The starting design was a 116-residue nanobody (VHH), modelled against the carrier domain of the nonribosomal peptide synthetase atnA from Emericella nidulans.

Target sequence: DPADKLALALSEPISRLLAGDDEAYLETLKGRNIVLSQSGLNSITVVSMRAMIRDKFNADVSIDRLMESTVTIQDVARMIEHGN

Starting nanobody: EVQLQASGGGLVQAGGSLRLSCAASRSLSSLFVIGWYRQAPGKQRELVASILSSGLTFYPDSVKGRFAISRDNAENTVYLQMNSLKPEDTAVYYCNTLTFSGREFWGQGTQVTVSS

Computed backbone of the complex, before any changes:
Amino acid sequence: DPADKLALALSEPISRLLAGDDEAYLETLKGRNIVLSQSGLNSITVVSMRAMIRDKFNADVSIDRLMESTVTIQDVARMIEHGN
Amino acid sequence: EVQLQASGGGLVQAGGSLRLSCAASRSLSSLFVIGWYRQAPGKQRELVASILSSGLTFYPDSVKGRFAISRDNAENTVYLQMNSLKPEDTAVYYCNTLTFSGREFWGQGTQVTVSS
């Protein structure tokens, strides 16, 4: 499943985006299908995430979608795949 | 800490082909995504192709079907095959990588000029 492969690849970059320079927090996030809004996604980091998705994958995912309370890394991968 | 060297640009007639190369200073498997971007005078830089360490590729509609990105892990090189070139493909092309730790590195640009 292409979305599953993409989700695995996104895990570390998304975790880094959420954790910033906090290496200890980063390690708690890596390798998990985390829920973005519950893992540090906020009004600043969501803009960065949308920009990365657009810039690297040619996919335009709305900020409102990314901020939904149940959205996981797997969900983001599916959003990217649909926009490819 | 990652150096990227792009090459292969040049002058080509419309309908022609070019292959761009981007050589990386470290193993491609350590890089999350490698991409080709282009910027024409007066326009914003835009993605034209990207490839993940897994081999997944992404293209905007403007080049889909005409451009193909590929990788050669043994030579630490990513290629952009550009076919059916049009004058509107004229731009400086850049390769770029985003590492798994979130750091971004850019190569030098290579000029592609498509004449009618």

Numbering runs sequentially along each chain, not by an antibody scheme. All structures and outcomes here are computed predictions, untested by experiment.

The binder sat on a mostly helical face of the target. Its F32 (CDR1), L52 and F58 (CDR2) gathered around target F57, while F100 (CDR3) lay against target E12 and P13. Target K56 was flanked by binder V33 and L98, hydrogen-bonded to Y37, S50 and N96, and formed a salt bridge with E104.

The first variant combined Y59W in CDR2 with N96T in CDR3. Y59 had hydrogen-bonded through its backbone to target N58, and N96 to target K56. The prediction was a much worse binder. No reliable complex emerged. The shorter threonine may have fallen short of K56, but the two effects could not be separated.

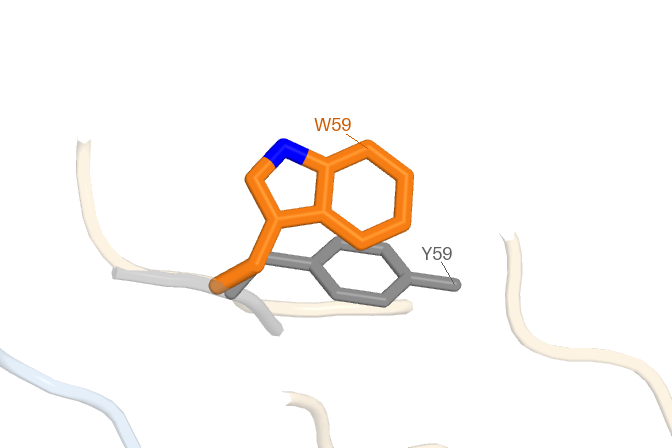
Y59W, with no target residue near enough to draw; close-ups show the old side chain in gray, the new in orange and target residues in blue. The close-ups each come from a single predicted structure, whose polar contacts are dashed; the discussion ignores those that don't recur across predictions.

F32Q replaced the CDR1 ring that rested on target A9, L10, P13 and F57. Applied to this binder, it yielded a far looser predicted binder. The model could not place it with confidence, probably because a polar amide covers this nonpolar patch poorly.

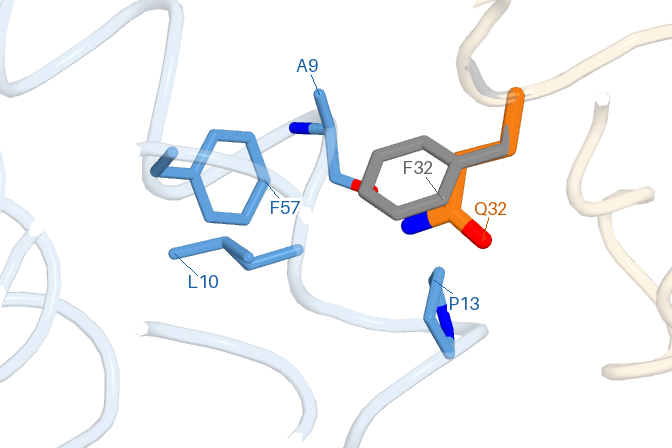
F32Q laid onto the earlier design's pose, with target A9, L10, P13 and F57.

F58I altered a CDR2 residue that touched target L6, F57, I80 and N84. It greatly weakened predicted binding. The binding mode became uncertain. Isoleucine is also hydrophobic, so the flat ring's shape seemed to matter.

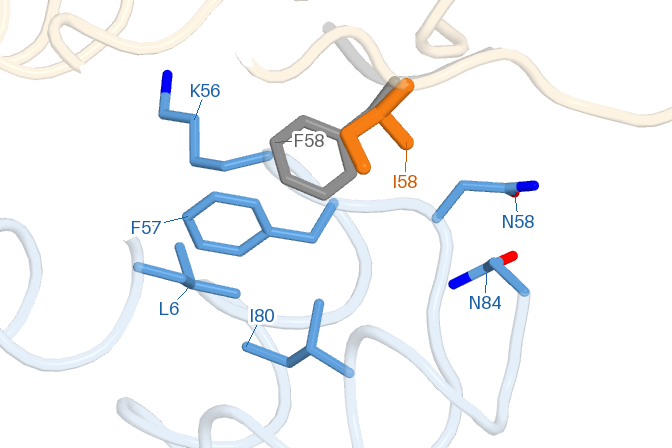
F58I with target L6, K56, F57, N58, I80 and N84.

Y59N changed only the tyrosine whose backbone bonded to target N58. Compared with the running best, still the starting design, this variant showed a large loss of predicted affinity. It had no dependable pose. A backbone bond does not explain the loss; the tyrosine may have supported the binder's own structure.

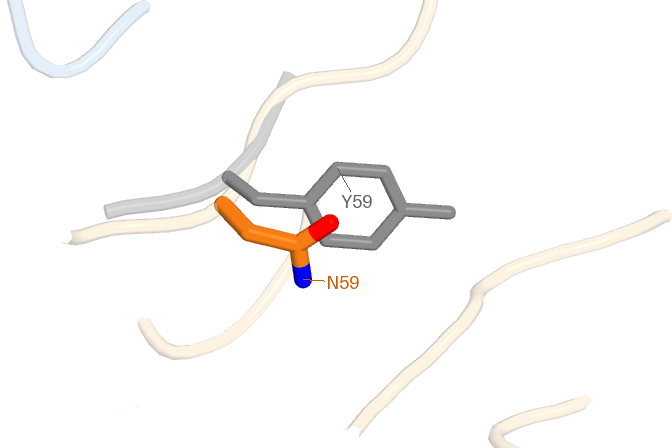
Y59N, with no target residue close enough to be drawn.

I34T and F100Y came together. I34, in CDR1, had no persistent target contact, and F100 lay against target E12 and P13. The result was a better predicted binder, and both replacements were carried forward. T34 still made no lasting contact, and Y100 touched the same two residues. A hydroxyl may suit the neighbouring glutamate, but the contacts did not explain the gain, and neither replacement could be credited alone.

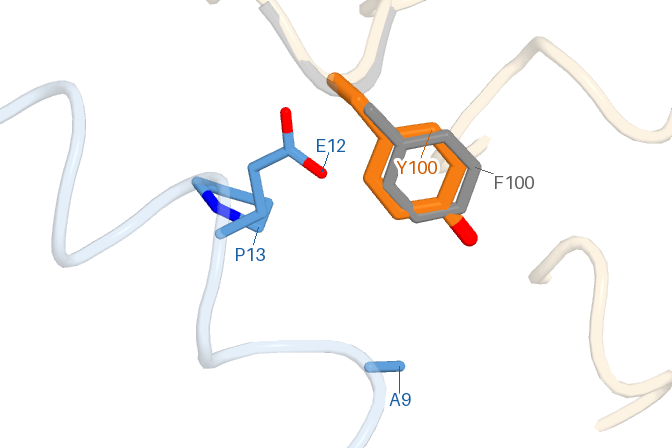
F100Y with target A9, E12 and P13.

S50D replaced the CDR2 serine that hydrogen-bonded to the backbone of target K56. On the running best, it yielded a much looser binder in the model. No convincing pose was found. Aspartate is larger and normally cannot donate a hydrogen bond, so it probably fitted badly against the target's main chain.

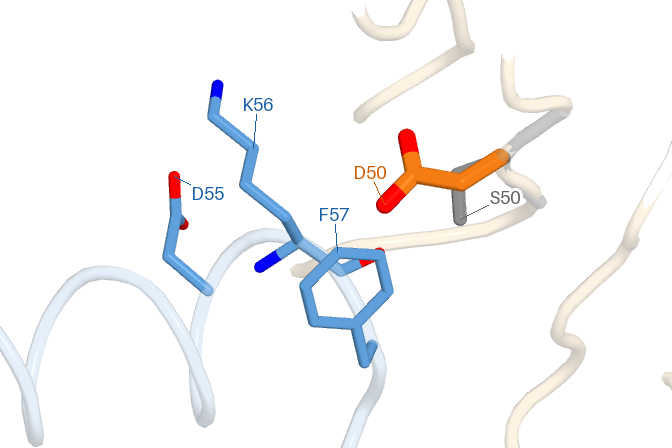
S50D laid onto the earlier design's pose, with target D55, K56 and F57.

L98R changed the CDR3 leucine lying against target M52 and K56. It sharply weakened computed binding. The complex could not be modelled reliably. Arginine would put a positive charge beside the lysine and remove a nonpolar partner for the methionine, either of which could explain this.

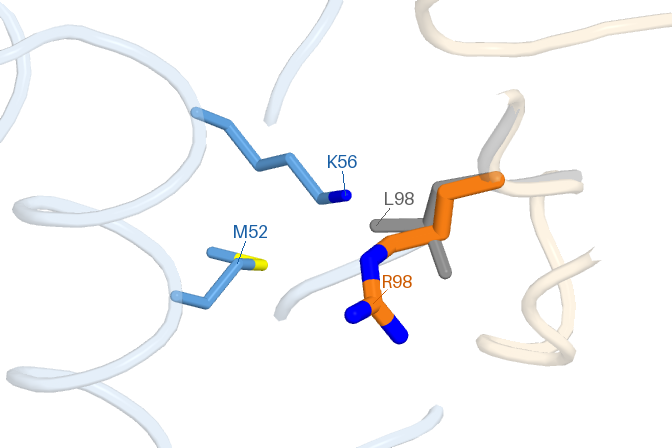
L98R laid onto the earlier design's pose, with target M52 and K56.

S101D altered a CDR3 serine that only grazed target R16. Relative to the running best, the variant showed a gain in predicted affinity, and D101 was kept. The aspartate also just brushed R16, with no salt bridge, though longer-range charge attraction may have helped. Elsewhere, binder L56 reached target P2, and Y59 regained its backbone bond to target N58, which had lapsed in the preceding running best.

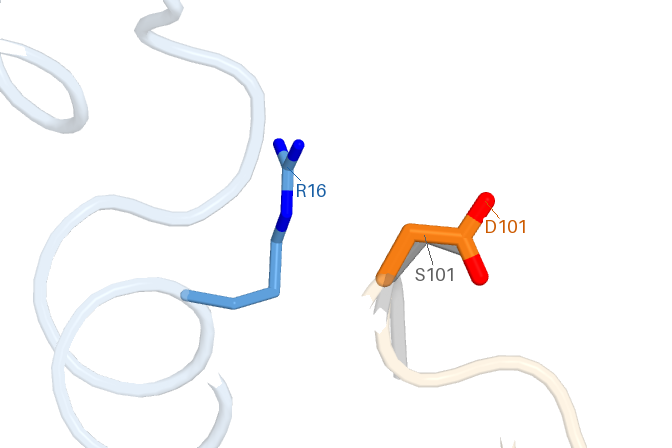
S101D with target R16.

F58M replaced the binder ring that now rested on target L6 and F57. The model gave a far worse binder. Its placement was unresolved. Flexible methionine served no better than branched isoleucine, again suggesting a need for an aromatic ring.

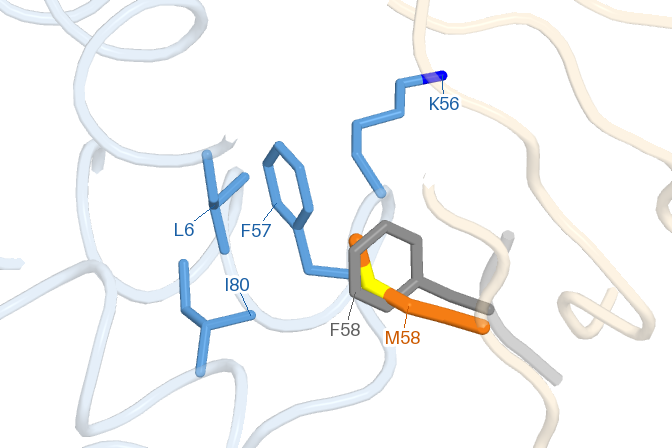
F58M with target L6, K56, F57 and I80.

D101F exchanged the aspartate at the fringe of target R16 for phenylalanine. Applied to the running best, it yielded a much looser predicted binder. F101 did settle against R16, but binder L56 lost target P2. The added contact apparently could not make up for losing a small, polar side chain here.

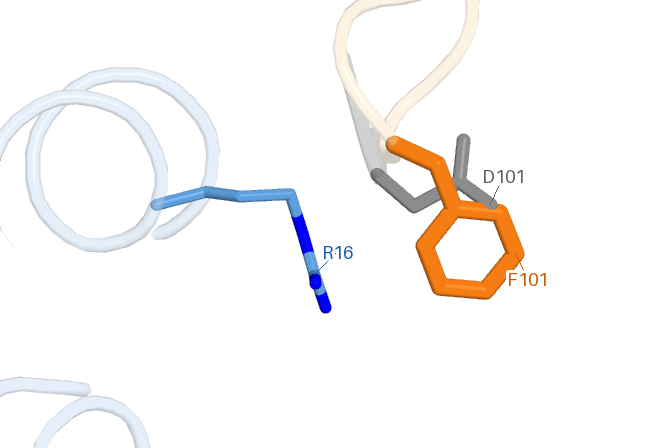
D101F with target R16.

G102L added a side chain at a CDR3 position that had no consistent target contact. It greatly improved predicted binding and joined the running best. L102 lay against target P13, R16 and L17, although binder F32 lost touch with target L10. The leucine probably covered an unused nonpolar surface, including the hydrocarbon stem of the arginine.

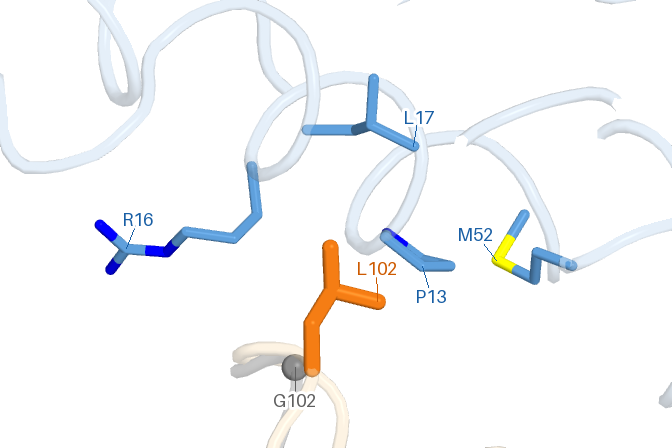
G102L with target P13, R16, L17 and M52.

S50L put leucine in place of the serine bonded to the backbone of target K56. Against the running best, this binder showed a large loss of computed affinity. L50 pressed on target K56 and F57 without that bond. Binder F32 and F58 picked up target L10 and I80, respectively, but binder V33, Y37 and L47 lost their packing against target K56, D55 and N58. The extra bulk appeared to tilt the binder away from the region around K56.

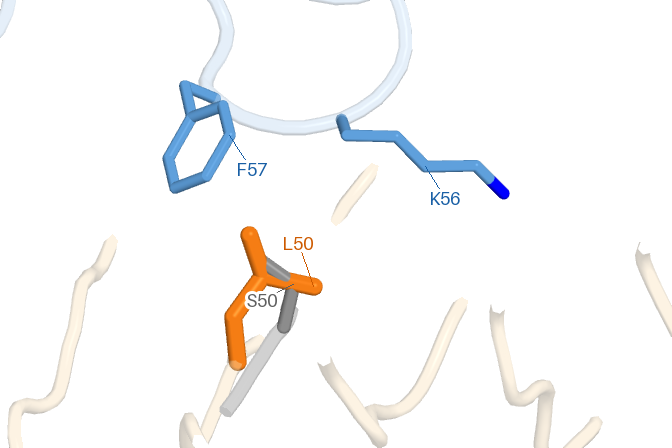
S50L with target K56 and F57.

L102S shortened the leucine covering target P13, R16 and L17. The prediction was a much worse binder. S102 only skimmed P13 and R16 and missed L17. Like glycine, serine seemed to lack the nonpolar bulk to fill this site.

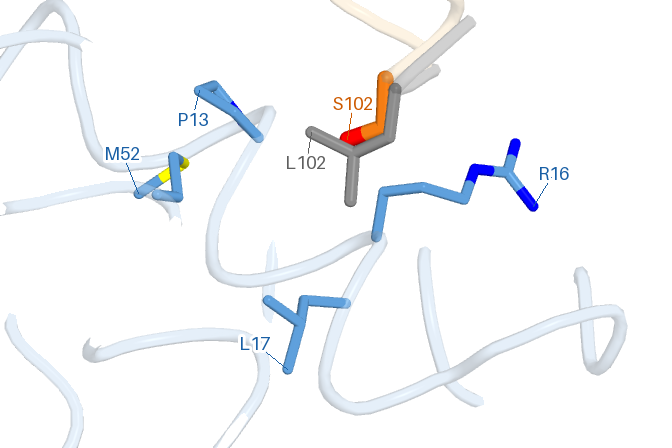
L102S with target P13, R16, L17 and M52.

S50R placed arginine where the serine bonded to the backbone of target K56. On the running best, it yielded a far looser modelled binder. No trustworthy pose remained. Arginine can donate hydrogen bonds, but it was probably too long for the space, and its charge may have repelled K56.

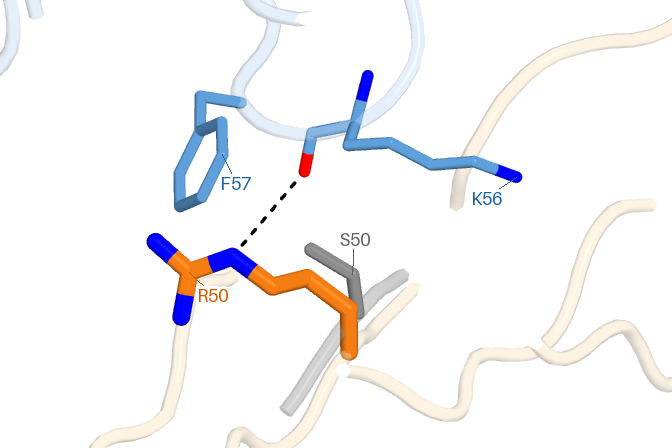
S50R with target K56 and F57.

L56Y enlarged the CDR2 leucine touching target P2, K5 and L6. It strongly weakened predicted binding. Y56 kept K5 and L6, reached target F57 and hydrogen-bonded to target E81, but left P2. Binder F32 also lost target A9, and F58 lost target L6. The new bond seemingly came at the cost of neighbouring hydrophobic packing.

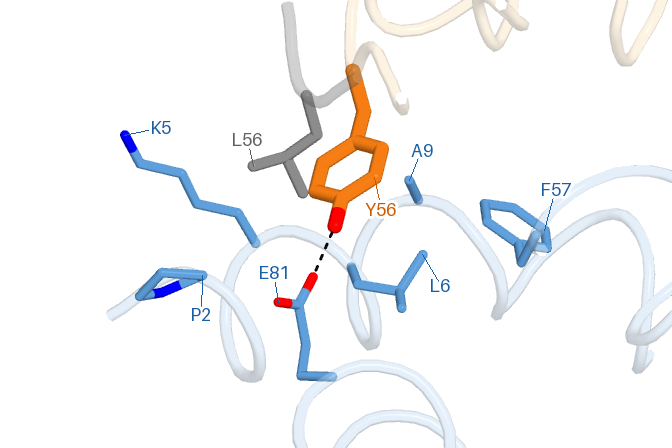
L56Y with target P2, K5, L6, A9, F57 and E81.

S50D was tried again, now alongside D101 and L102, replacing the serine bonded to the backbone of target K56. Compared with the running best, it showed a large loss of predicted affinity. The pose was again undetermined, suggesting that gains in CDR3 could not offset a poor fit here.

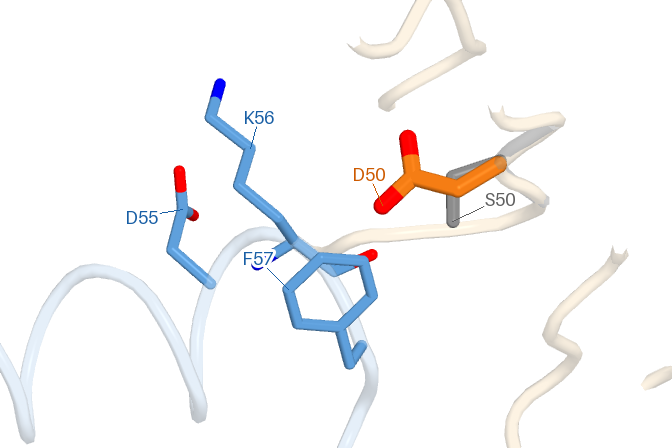
S50D laid onto the earlier design's pose, with target D55, K56 and F57.

The overall best design carried I34T, F100Y, S101D and G102L. It had a confidently modelled interface and was predicted to bind far better than the start.

Final nanobody: EVQLQASGGGLVQAGGSLRLSCAASRSLSSLFVTGWYRQAPGKQRELVASILSSGLTFYPDSVKGRFAISRDNAENTVYLQMNSLKPEDTAVYYCNTLTYDLREFWGQGTQVTVSS

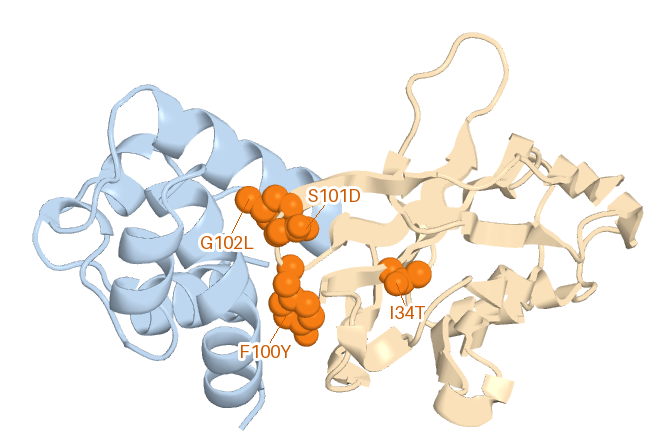
The final complex, with the target in pale blue, the binder in pale orange and side chains that differ from the start as orange spheres.

The predictions favor a binder that encloses target K56 and covers the nonpolar surface beside it. Around K56, they favor a small hydrogen-bonding serine at binder position 50 and leucine at 98. Binder Y37, N96 and E104 supplied further polar contacts there, though none was varied alone. Phenylalanines at binder 32 and 58 suit the patch around target F57, leucine at 56 suits target P2, K5 and L6, and tyrosine is best retained at 59. In CDR3, the preferred set is an aromatic ring at 100 over target E12 and P13, aspartate at 101 near target R16, and leucine at 102 across target P13, R16 and L17.

The predictions disfavor bulk or charge at binder 50, arginine at 98, nonaromatic replacements at 32 and 58, large rings at 56 and 101, and very small residues at 102. New contacts tended to help where they filled an unused surface, and to hurt where they displaced much of the existing packing.